# A Helical Minibinder on a Legionella UPF0235 Protein

The surface covered by the binder was a patch on the UPF0235 protein NCTC12000_02916 from Legionella, where a helix near the C-terminus lay beside a strand and loop from the N-terminus. It offered both hydrophobic and polar side chains to the 88-residue helical minibinder. All structures and binding effects described here were computed, and none was measured.

Target sequence: MWFKIIHPHVEIAIYAKPNAKKTKLMAISDDRLHIALHAKPQEGEANNELLFFISQFFKIPKTQIELIKGKSSRHKLIRLPLSESVFCFLNNPKI

Starting binder sequence: GEEKEELEEVYNLMFYAWRYFNILIKSKKVDAEALKLLKRLRRYIREFAKPEKVSPDWIERIKRMKRELKELIKKLLELIKEAKKEKQ

Folding the sequences together gives this model.
């Protein structure tokens, strides 16, 4: 499962693909969200782009989104607060 | 523990309630009663999502939400049954 509820947060597993022309959600697999990132693969740039994308996607302040694993890996784990927008996406994920 | 089980049950009830409401939307049978139930469901989601400190009454509020969600689901199922009868 690509997410795990740990109240009052959710943890989401991500496969990050840097060097994309546009940042977007590419696919939802059983175990990961696949996200293309318009950023160089350097740790700081890709991670900042990911957190910014998630912030805009869920309408959550970037400061409330935490990269808890995978700072130097394409396999990343983020933590964010449960919100209505997050709940709705978890319930019916759409690309 | 018991608190984790209550939280998980409330999450599952909200999950099912949201799916049942989507069935009503697809049937285009969303009336004033259904909209009131949606407002209640959205309130429960916001209350559940609060990152507040655990207070002495927090678990009792969650247990009350669980009971109210079960009632809400019963009402949604009745509305869904009504919508299906009207298509025949």
């Amino acid at each position: 499962m690509w997410f795990k509820i740990i109240h009052p947060h959710v943890e989401i597993a991500i496969y990050a693909k840097p060097n994309a022309k546009k940042t977007k959600l590419m696919a939802i697999s059983d175990d990961r969200l696949h996200i293309a990132l318009h950023a160089k693969p350097q740790e700081g740039e890709a991670n900042n782009e990911l957190l910014f994308f998630i912030s805009q996607f869920f309408k959550i302040p970037k400061t409330q989104i935490e990269l808890i694993k995978g700072k130097s890996s394409r396999h990343k784990l983020i933590r964010l607060p449960l919100s209505e927008s997050v709940f709705c996406f978890l319930n019916n994920p759409k690309i | 523990g018991e608190e984790k089980e209550e939280l998980e049950e409330v999450y599952n009830l909200m999950f099912y309630a949201w799916r049942y409401f989507n069935i009503l939307i697809k049937s285009k049978k969303v009336d004033a009663e259904a909209l009131k139930l949606l407002k209640r469901l959205r309130r429960y989601i916001r209350e559940f999502a609060k990152p507040e400190k655990v207070s002495p009454d927090w678990i009792e509020r969650i247990k009350r939400m669980k009971r109210e969600l079960k009632e809400l689901i019963k009402k949604l199922l009745e509305l869904i049954k009504e919508a299906k009868k009207e298509k025949q």

The target's helix presented Glu84, Phe87, Cys88, Leu90 and Asn91, its strand Phe3 and Ile5, and its loops His7, Pro8, Leu82 and Ser83. Every mutation was made in the binder, and each mutant was compared with the working design, the best one so far.

## The strand and the face of Phe87

With Tyr11Thr and Phe48Ile in place, the binder was predicted to underperform the starting design by a wide margin. Binder Tyr11 had rested against target Ile5 and Phe87, and binder Phe48 against target His7 and Leu82. The mutant could not be placed reliably on the target, perhaps because two smaller, β-branched side chains could not replace the rings.

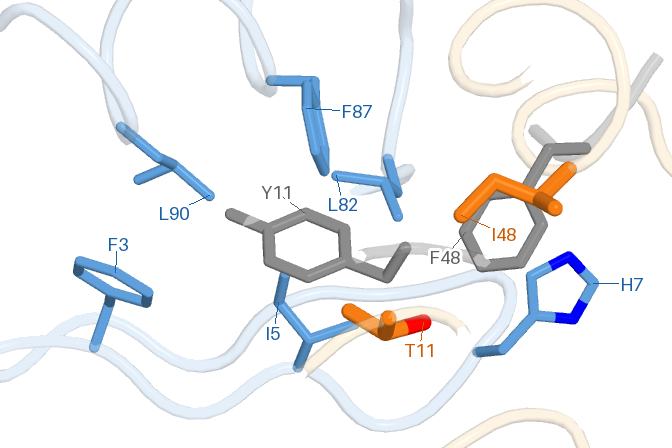
Tyr11Thr and Phe48Ile near target Ile5, His7, Leu82 and Phe87, with old side chains in gray, new ones in orange and target residues in blue. In every panel, a dashed line is a polar contact in that particular model; the text goes by what most predictions agree on, which may be fewer bonds.

Carrying Tyr11Ile and Pro51Met, the binder formed a predicted interaction about as strong as that of the working design. Ile11 kept target Ile5 but lost Phe87, while Met51 only grazed target His7. Binder Phe15 gained contact with target Phe3, Ile5 and Phe87, which may have compensated. Neither mutation was retained.

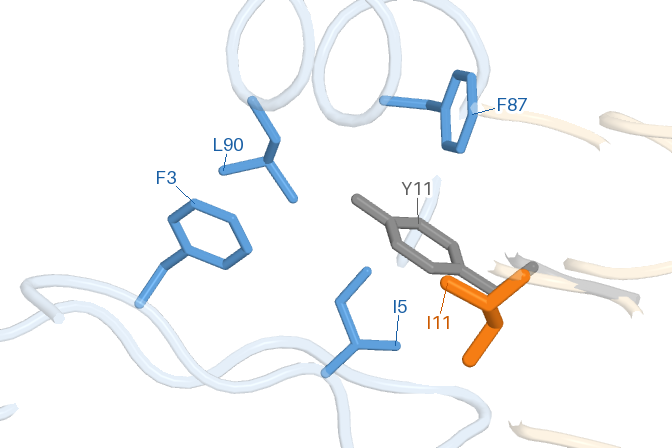
Tyr11Ile beside target Phe3, Ile5, Phe87 and Leu90.

With Met14Ile, Arg42Phe and Ile45Leu, the modelled complex seemed far more loosely bound. Binder Met14 and Ile45 had both touched target Phe87, and binder Arg42 had formed a salt bridge with target Glu84. No dependable arrangement emerged. Phenylalanine cannot pair with a carboxylate, although any of the three mutations could have contributed.

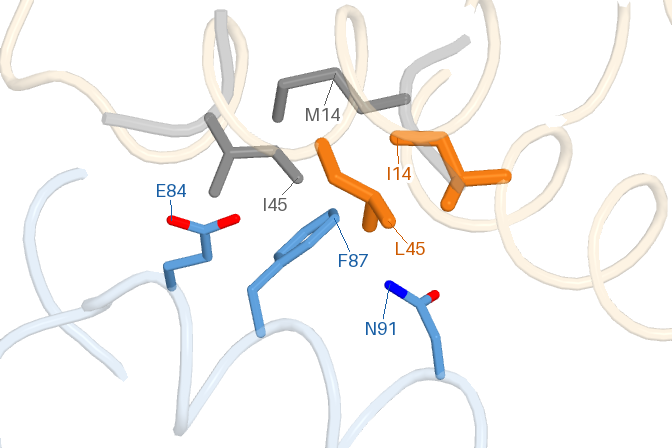
Ile45Leu and Met14Ile near target Glu84, Phe87 and Asn91.

The predicted effect of Ile45Thr and Lys50Val on binding was a large reduction. Binder Ile45 had leaned on target Glu84 and Phe87, whereas Lys50 had only skimmed target His7 and Pro8. The mutant's position was uncertain, plausibly because a small polar threonine served poorly beside the aromatic ring.

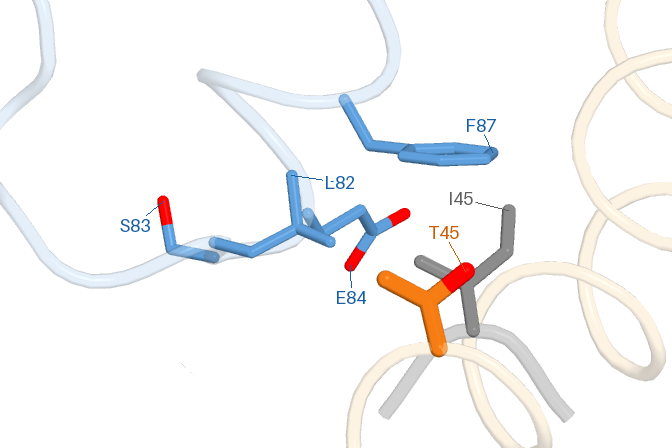
Ile45Thr facing target Leu82, Ser83, Glu84 and Phe87.

When Met14Leu, Arg67Lys and Lys87Gln were tried, binding rose in the model. Leu14 met target Phe87 as methionine had, and the backbone of binder Lys50 gained a hydrogen bond to target His7. The other two mutations, in the binder's third helix, made no lasting target contact. The less flexible leucine may have suited the ring, but its share was not isolated. All three entered the working design.

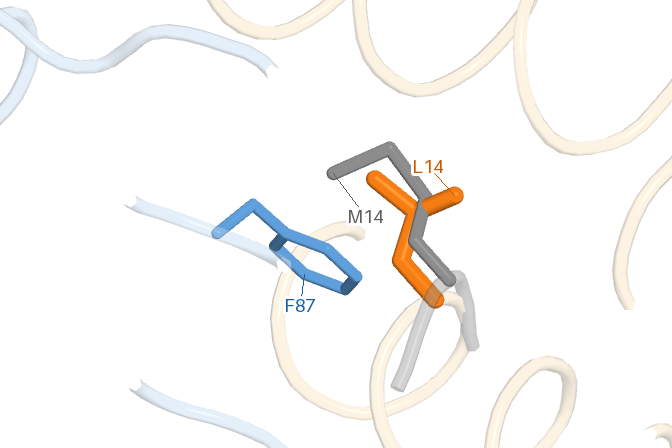
Met14Leu next to target Phe87.

## Around Glu84 and Leu82

With Trp18Tyr and Ile45Phe in place, the binder was predicted to outperform the working design. Tyr18 kept tryptophan's contacts with target Phe87 and Cys88, gave up Asn91, and hydrogen-bonded to Glu84. Phe45 extended isoleucine's reach to target Leu82 and Ser83. Elsewhere, binder Tyr11 reached target Leu82 and binder Arg19 bonded to target Asn91, while binder Ala49 and Pro51 slipped from target Leu82 and Pro8. A well-placed hydroxyl and broader hydrophobic coverage probably outweighed the losses, and both mutations were kept.

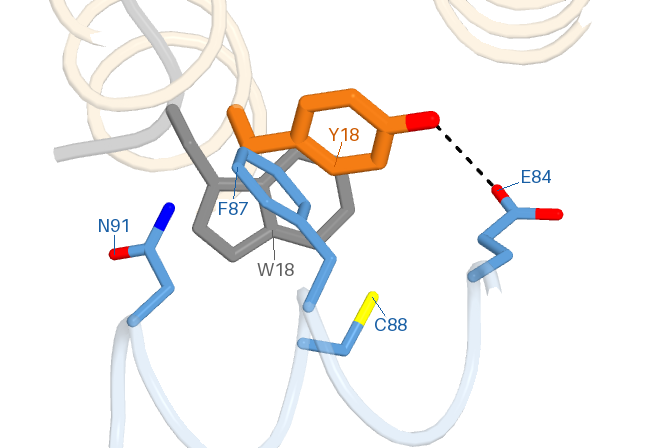
Trp18Tyr among target Glu84, Phe87, Cys88 and Asn91.

Carrying Leu7Tyr and Phe45Tyr, the binder formed a much weaker predicted interaction. Tyr7 still touched target His7, and Tyr45 added hydrogen bonding to the backbone of target Leu82 and Ser83. However, packing was lost between binder Tyr11 and target Leu82, binder Tyr18 and target Cys88, and binder Arg42 and target Glu84. Accommodating the new hydroxyl or the bulkier residue 7 may have disturbed the surrounding fit.

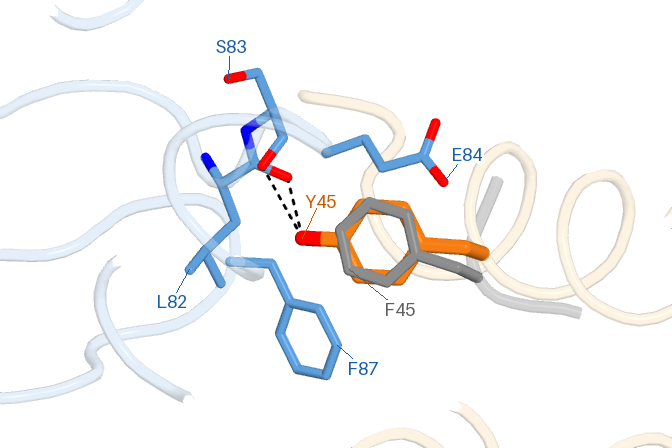
Phe45Tyr beside target Leu82, Ser83, Glu84 and Phe87.

With Phe15Ser, Arg42Asn and Lys50Asn, the computed complex seemed much more loosely bound. Binder Phe15 had contacted target Asn91, and the Lys50 backbone had bonded to target His7. The mutant found no trustworthy placement. Short, neutral Asn42 could not reproduce the salt bridge to target Glu84, a possible but unproven cause.

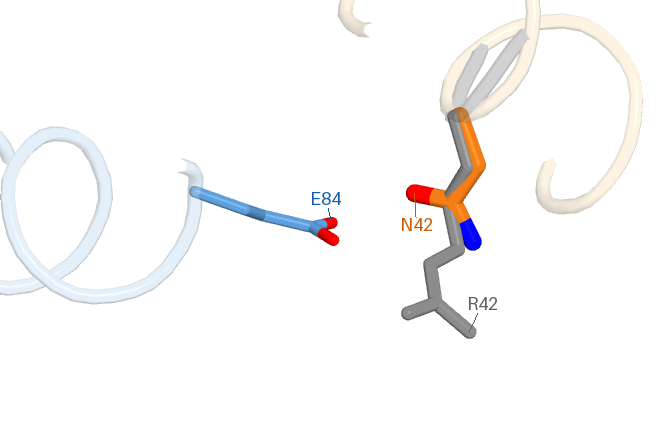
Arg42Asn near target Glu84, with the mutant laid onto the earlier design's pose.

## The His7–Pro8 loop and Asn91

The effect of Ala49Glu and Pro51Val was a steep reduction in predicted binding. Both original residues had only brushed target His7 and Pro8, with Ala49 also near target Leu82, so their contacts explained little. The binding geometry became uncertain. A charge beside leucine, or a binder loop deprived of its rigid proline, might have been responsible.

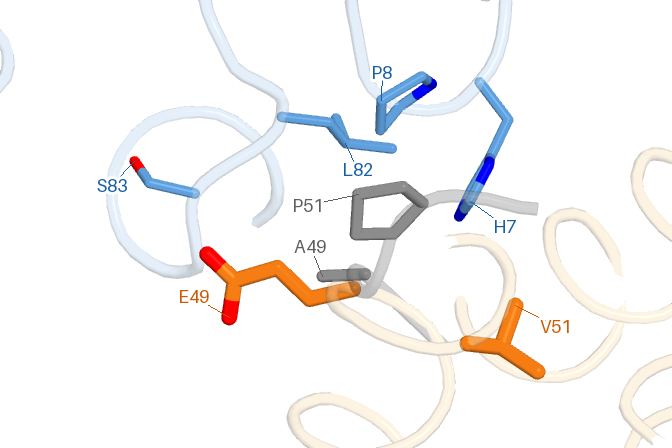
Ala49Glu and Pro51Val near target His7, Pro8, Leu82 and Ser83.

When Phe15Ser and Asn22Asp were tried, modelled binding rose. Ser15 kept the backbone hydrogen bond to target Asn91 and replaced the ring's contact with a side-chain hydrogen bond, a natural match for an amide. Asp22 had no steady target partner. Binder Pro51 regained target Pro8, while binder Arg42 lost packing against target Glu84 but kept its salt bridge. Both mutations were carried forward, suggesting that serine alone had not caused the earlier loss with Arg42Asn and Lys50Asn.

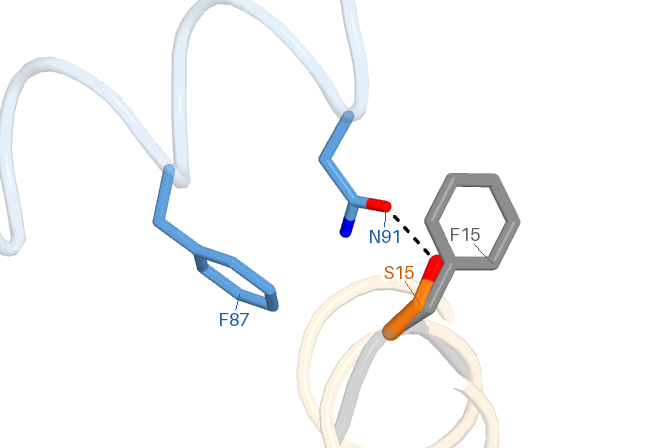
Phe15Ser beside target Phe87 and Asn91.

With Ile25Lys and Pro51Met in place, the binder was predicted to underperform the working design. Residue 25 stayed clear of the target, while Met51 traded proline's contact with target Pro8 for a glancing approach to His7. Pro51Met had been tolerated in an earlier mutant, when the proline hardly met Pro8, so it may have cost more once that contact had formed. Ile25Lys could also have mattered.

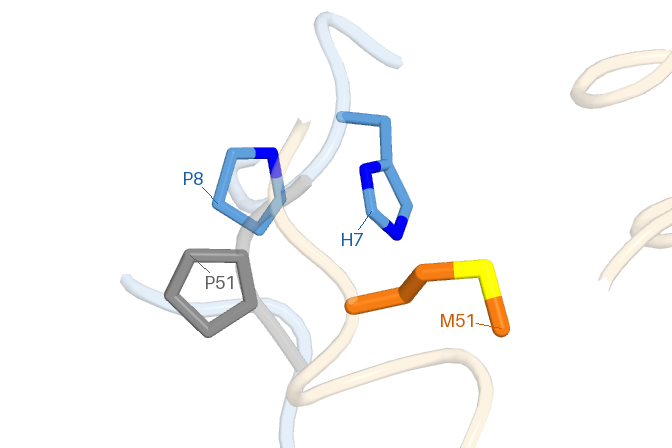
Pro51Met near target His7 and Pro8.

Carrying Ser15Phe, Pro51Met and Trp58Phe, the binder formed a far weaker interaction in the model. The restored Phe15 lay against target Asn91 without serine's side-chain hydrogen bond. Met51 left target Pro8, although its backbone bonded to His7. Residue 58 had no stable target contact, so any effect there was presumably indirect. The result fitted a preference for serine and proline without separating them.

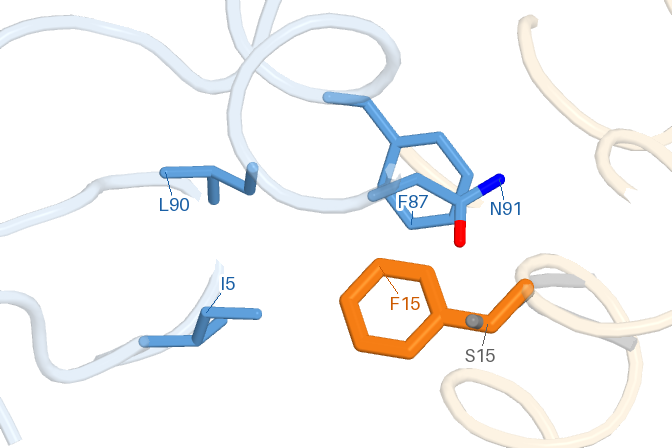
Ser15Phe among target Ile5, Phe87, Leu90 and Asn91.

## The rim of the hydrophobic patch

With Leu7Ala and Ala49Met, the predicted complex seemed far more loosely bound. Ala7 no longer reached target His7. Met49 settled against target Leu82 and Phe87, and binder Tyr18 drew closer to target Glu84. Meanwhile, binder Tyr11 lost target Leu82, and hydrogen bonds to target Asn91 from binder Arg19 and the Ser15 backbone disappeared. The longer methionine may have wedged the partners out of register.

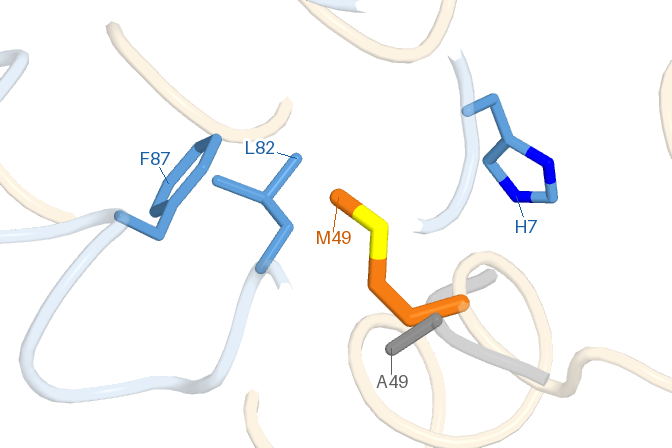
Ala49Met near target His7, Leu82 and Phe87.

The computed effect of Tyr11Asn and Pro51Phe on binding was a large reduction. Binder Tyr11 had spanned target Ile5, Leu82 and Phe87, and binder Pro51 had met target Pro8. No reliable complex emerged. Asparagine, like threonine before it, was probably too small and polar for a site that had accepted isoleucine, though Pro51Phe may have shared the cost.

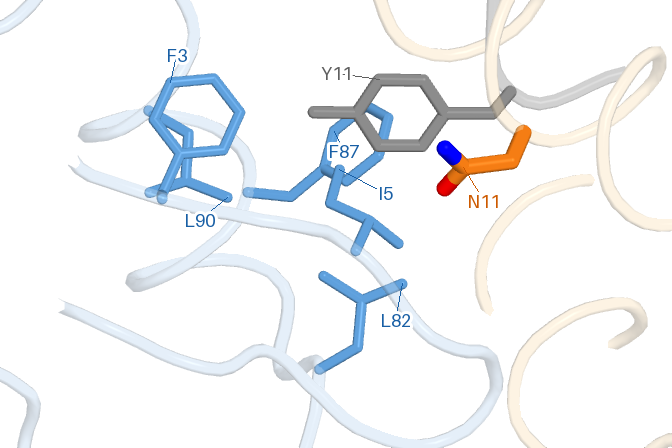
Tyr11Asn facing target Phe3, Ile5, Leu82, Phe87 and Leu90.

When Ser15Thr and Pro51Phe were tried, predicted binding dropped sharply. Thr15 still hydrogen-bonded to target Asn91 and packed against it, but the backbone bond was gone. Phe51 lost target Pro8 and scarcely reached His7. Threonine's β-branch, which helices accommodate poorly, or the loss of proline could have accounted for the drop.

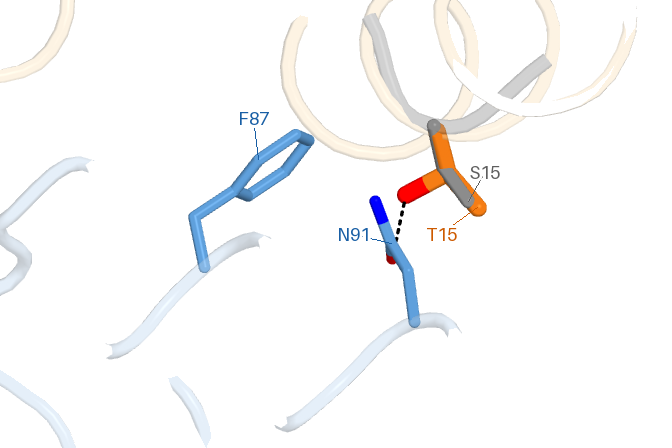
Ser15Thr beside target Phe87 and Asn91.

With Leu7Lys, Arg19Lys and Ala49Met in place, the binder was predicted to fall far short of the working design. Lys7 left target His7. Lys19 hardly reached target Asn91, whose side chain and backbone arginine had both engaged, and binder Ser15 lost its bonds there too. Met49 touched target Leu82, which binder Tyr11 again lost, consistent with competition for that residue. Closer packing of binder Tyr18 and Arg42 against target Glu84 apparently did not compensate.

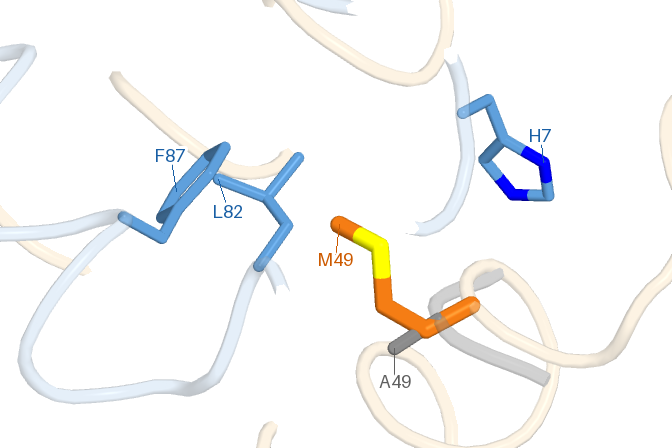
Ala49Met with target His7, Leu82 and Phe87.

## The whole interface

The best design was the one completed by Phe15Ser and Asn22Asp, which also carried Met14Leu, Trp18Tyr, Ile45Phe, Arg67Lys and Lys87Gln. It was predicted to bind far better than the starting design, with a confidently modelled interface.

Final binder sequence: GEEKEELEEVYNLLSYAYRYFDILIKSKKVDAEALKLLKRLRRYFREFAKPEKVSPDWIERIKRMKKELKELIKKLLELIKEAKKEQQ

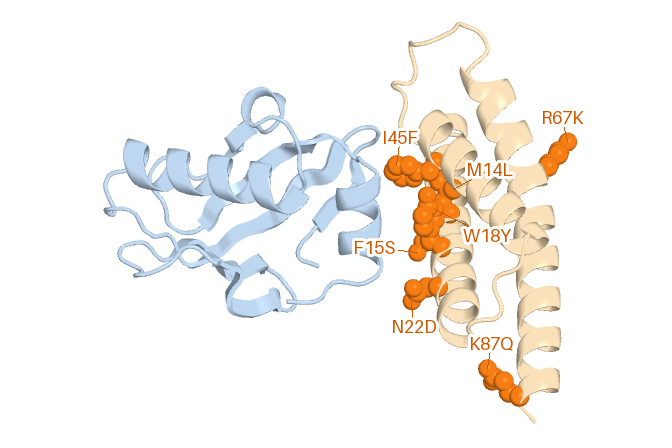
The whole final complex, with the target in pale blue, the binder in pale orange and side chains that differ from the start as orange spheres.

The predictions favored hydrophobic cover over target Ile5, Leu82 and Phe87, supplied by a large side chain at binder position 11, leucine at 14 and phenylalanine at 45. They favored polar partners along the target's helix: binder Tyr18 and Arg42 for Glu84, and binder Ser15 and Arg19 for Asn91. At the target's loop, they favored binder Leu7 and Phe48 against His7 and binder Pro51 against Pro8, with a small residue at 49.

Because mutations always came in groups, the cautions remained inferences. The predictions disfavored mutants with small polar residues at binder position 11, a hydroxyl at 45, no positive charge at 42, a longer side chain at 49 and, usually, no proline at 51. New contacts did not pay off when established ones around target Leu82 or Asn91 were lost.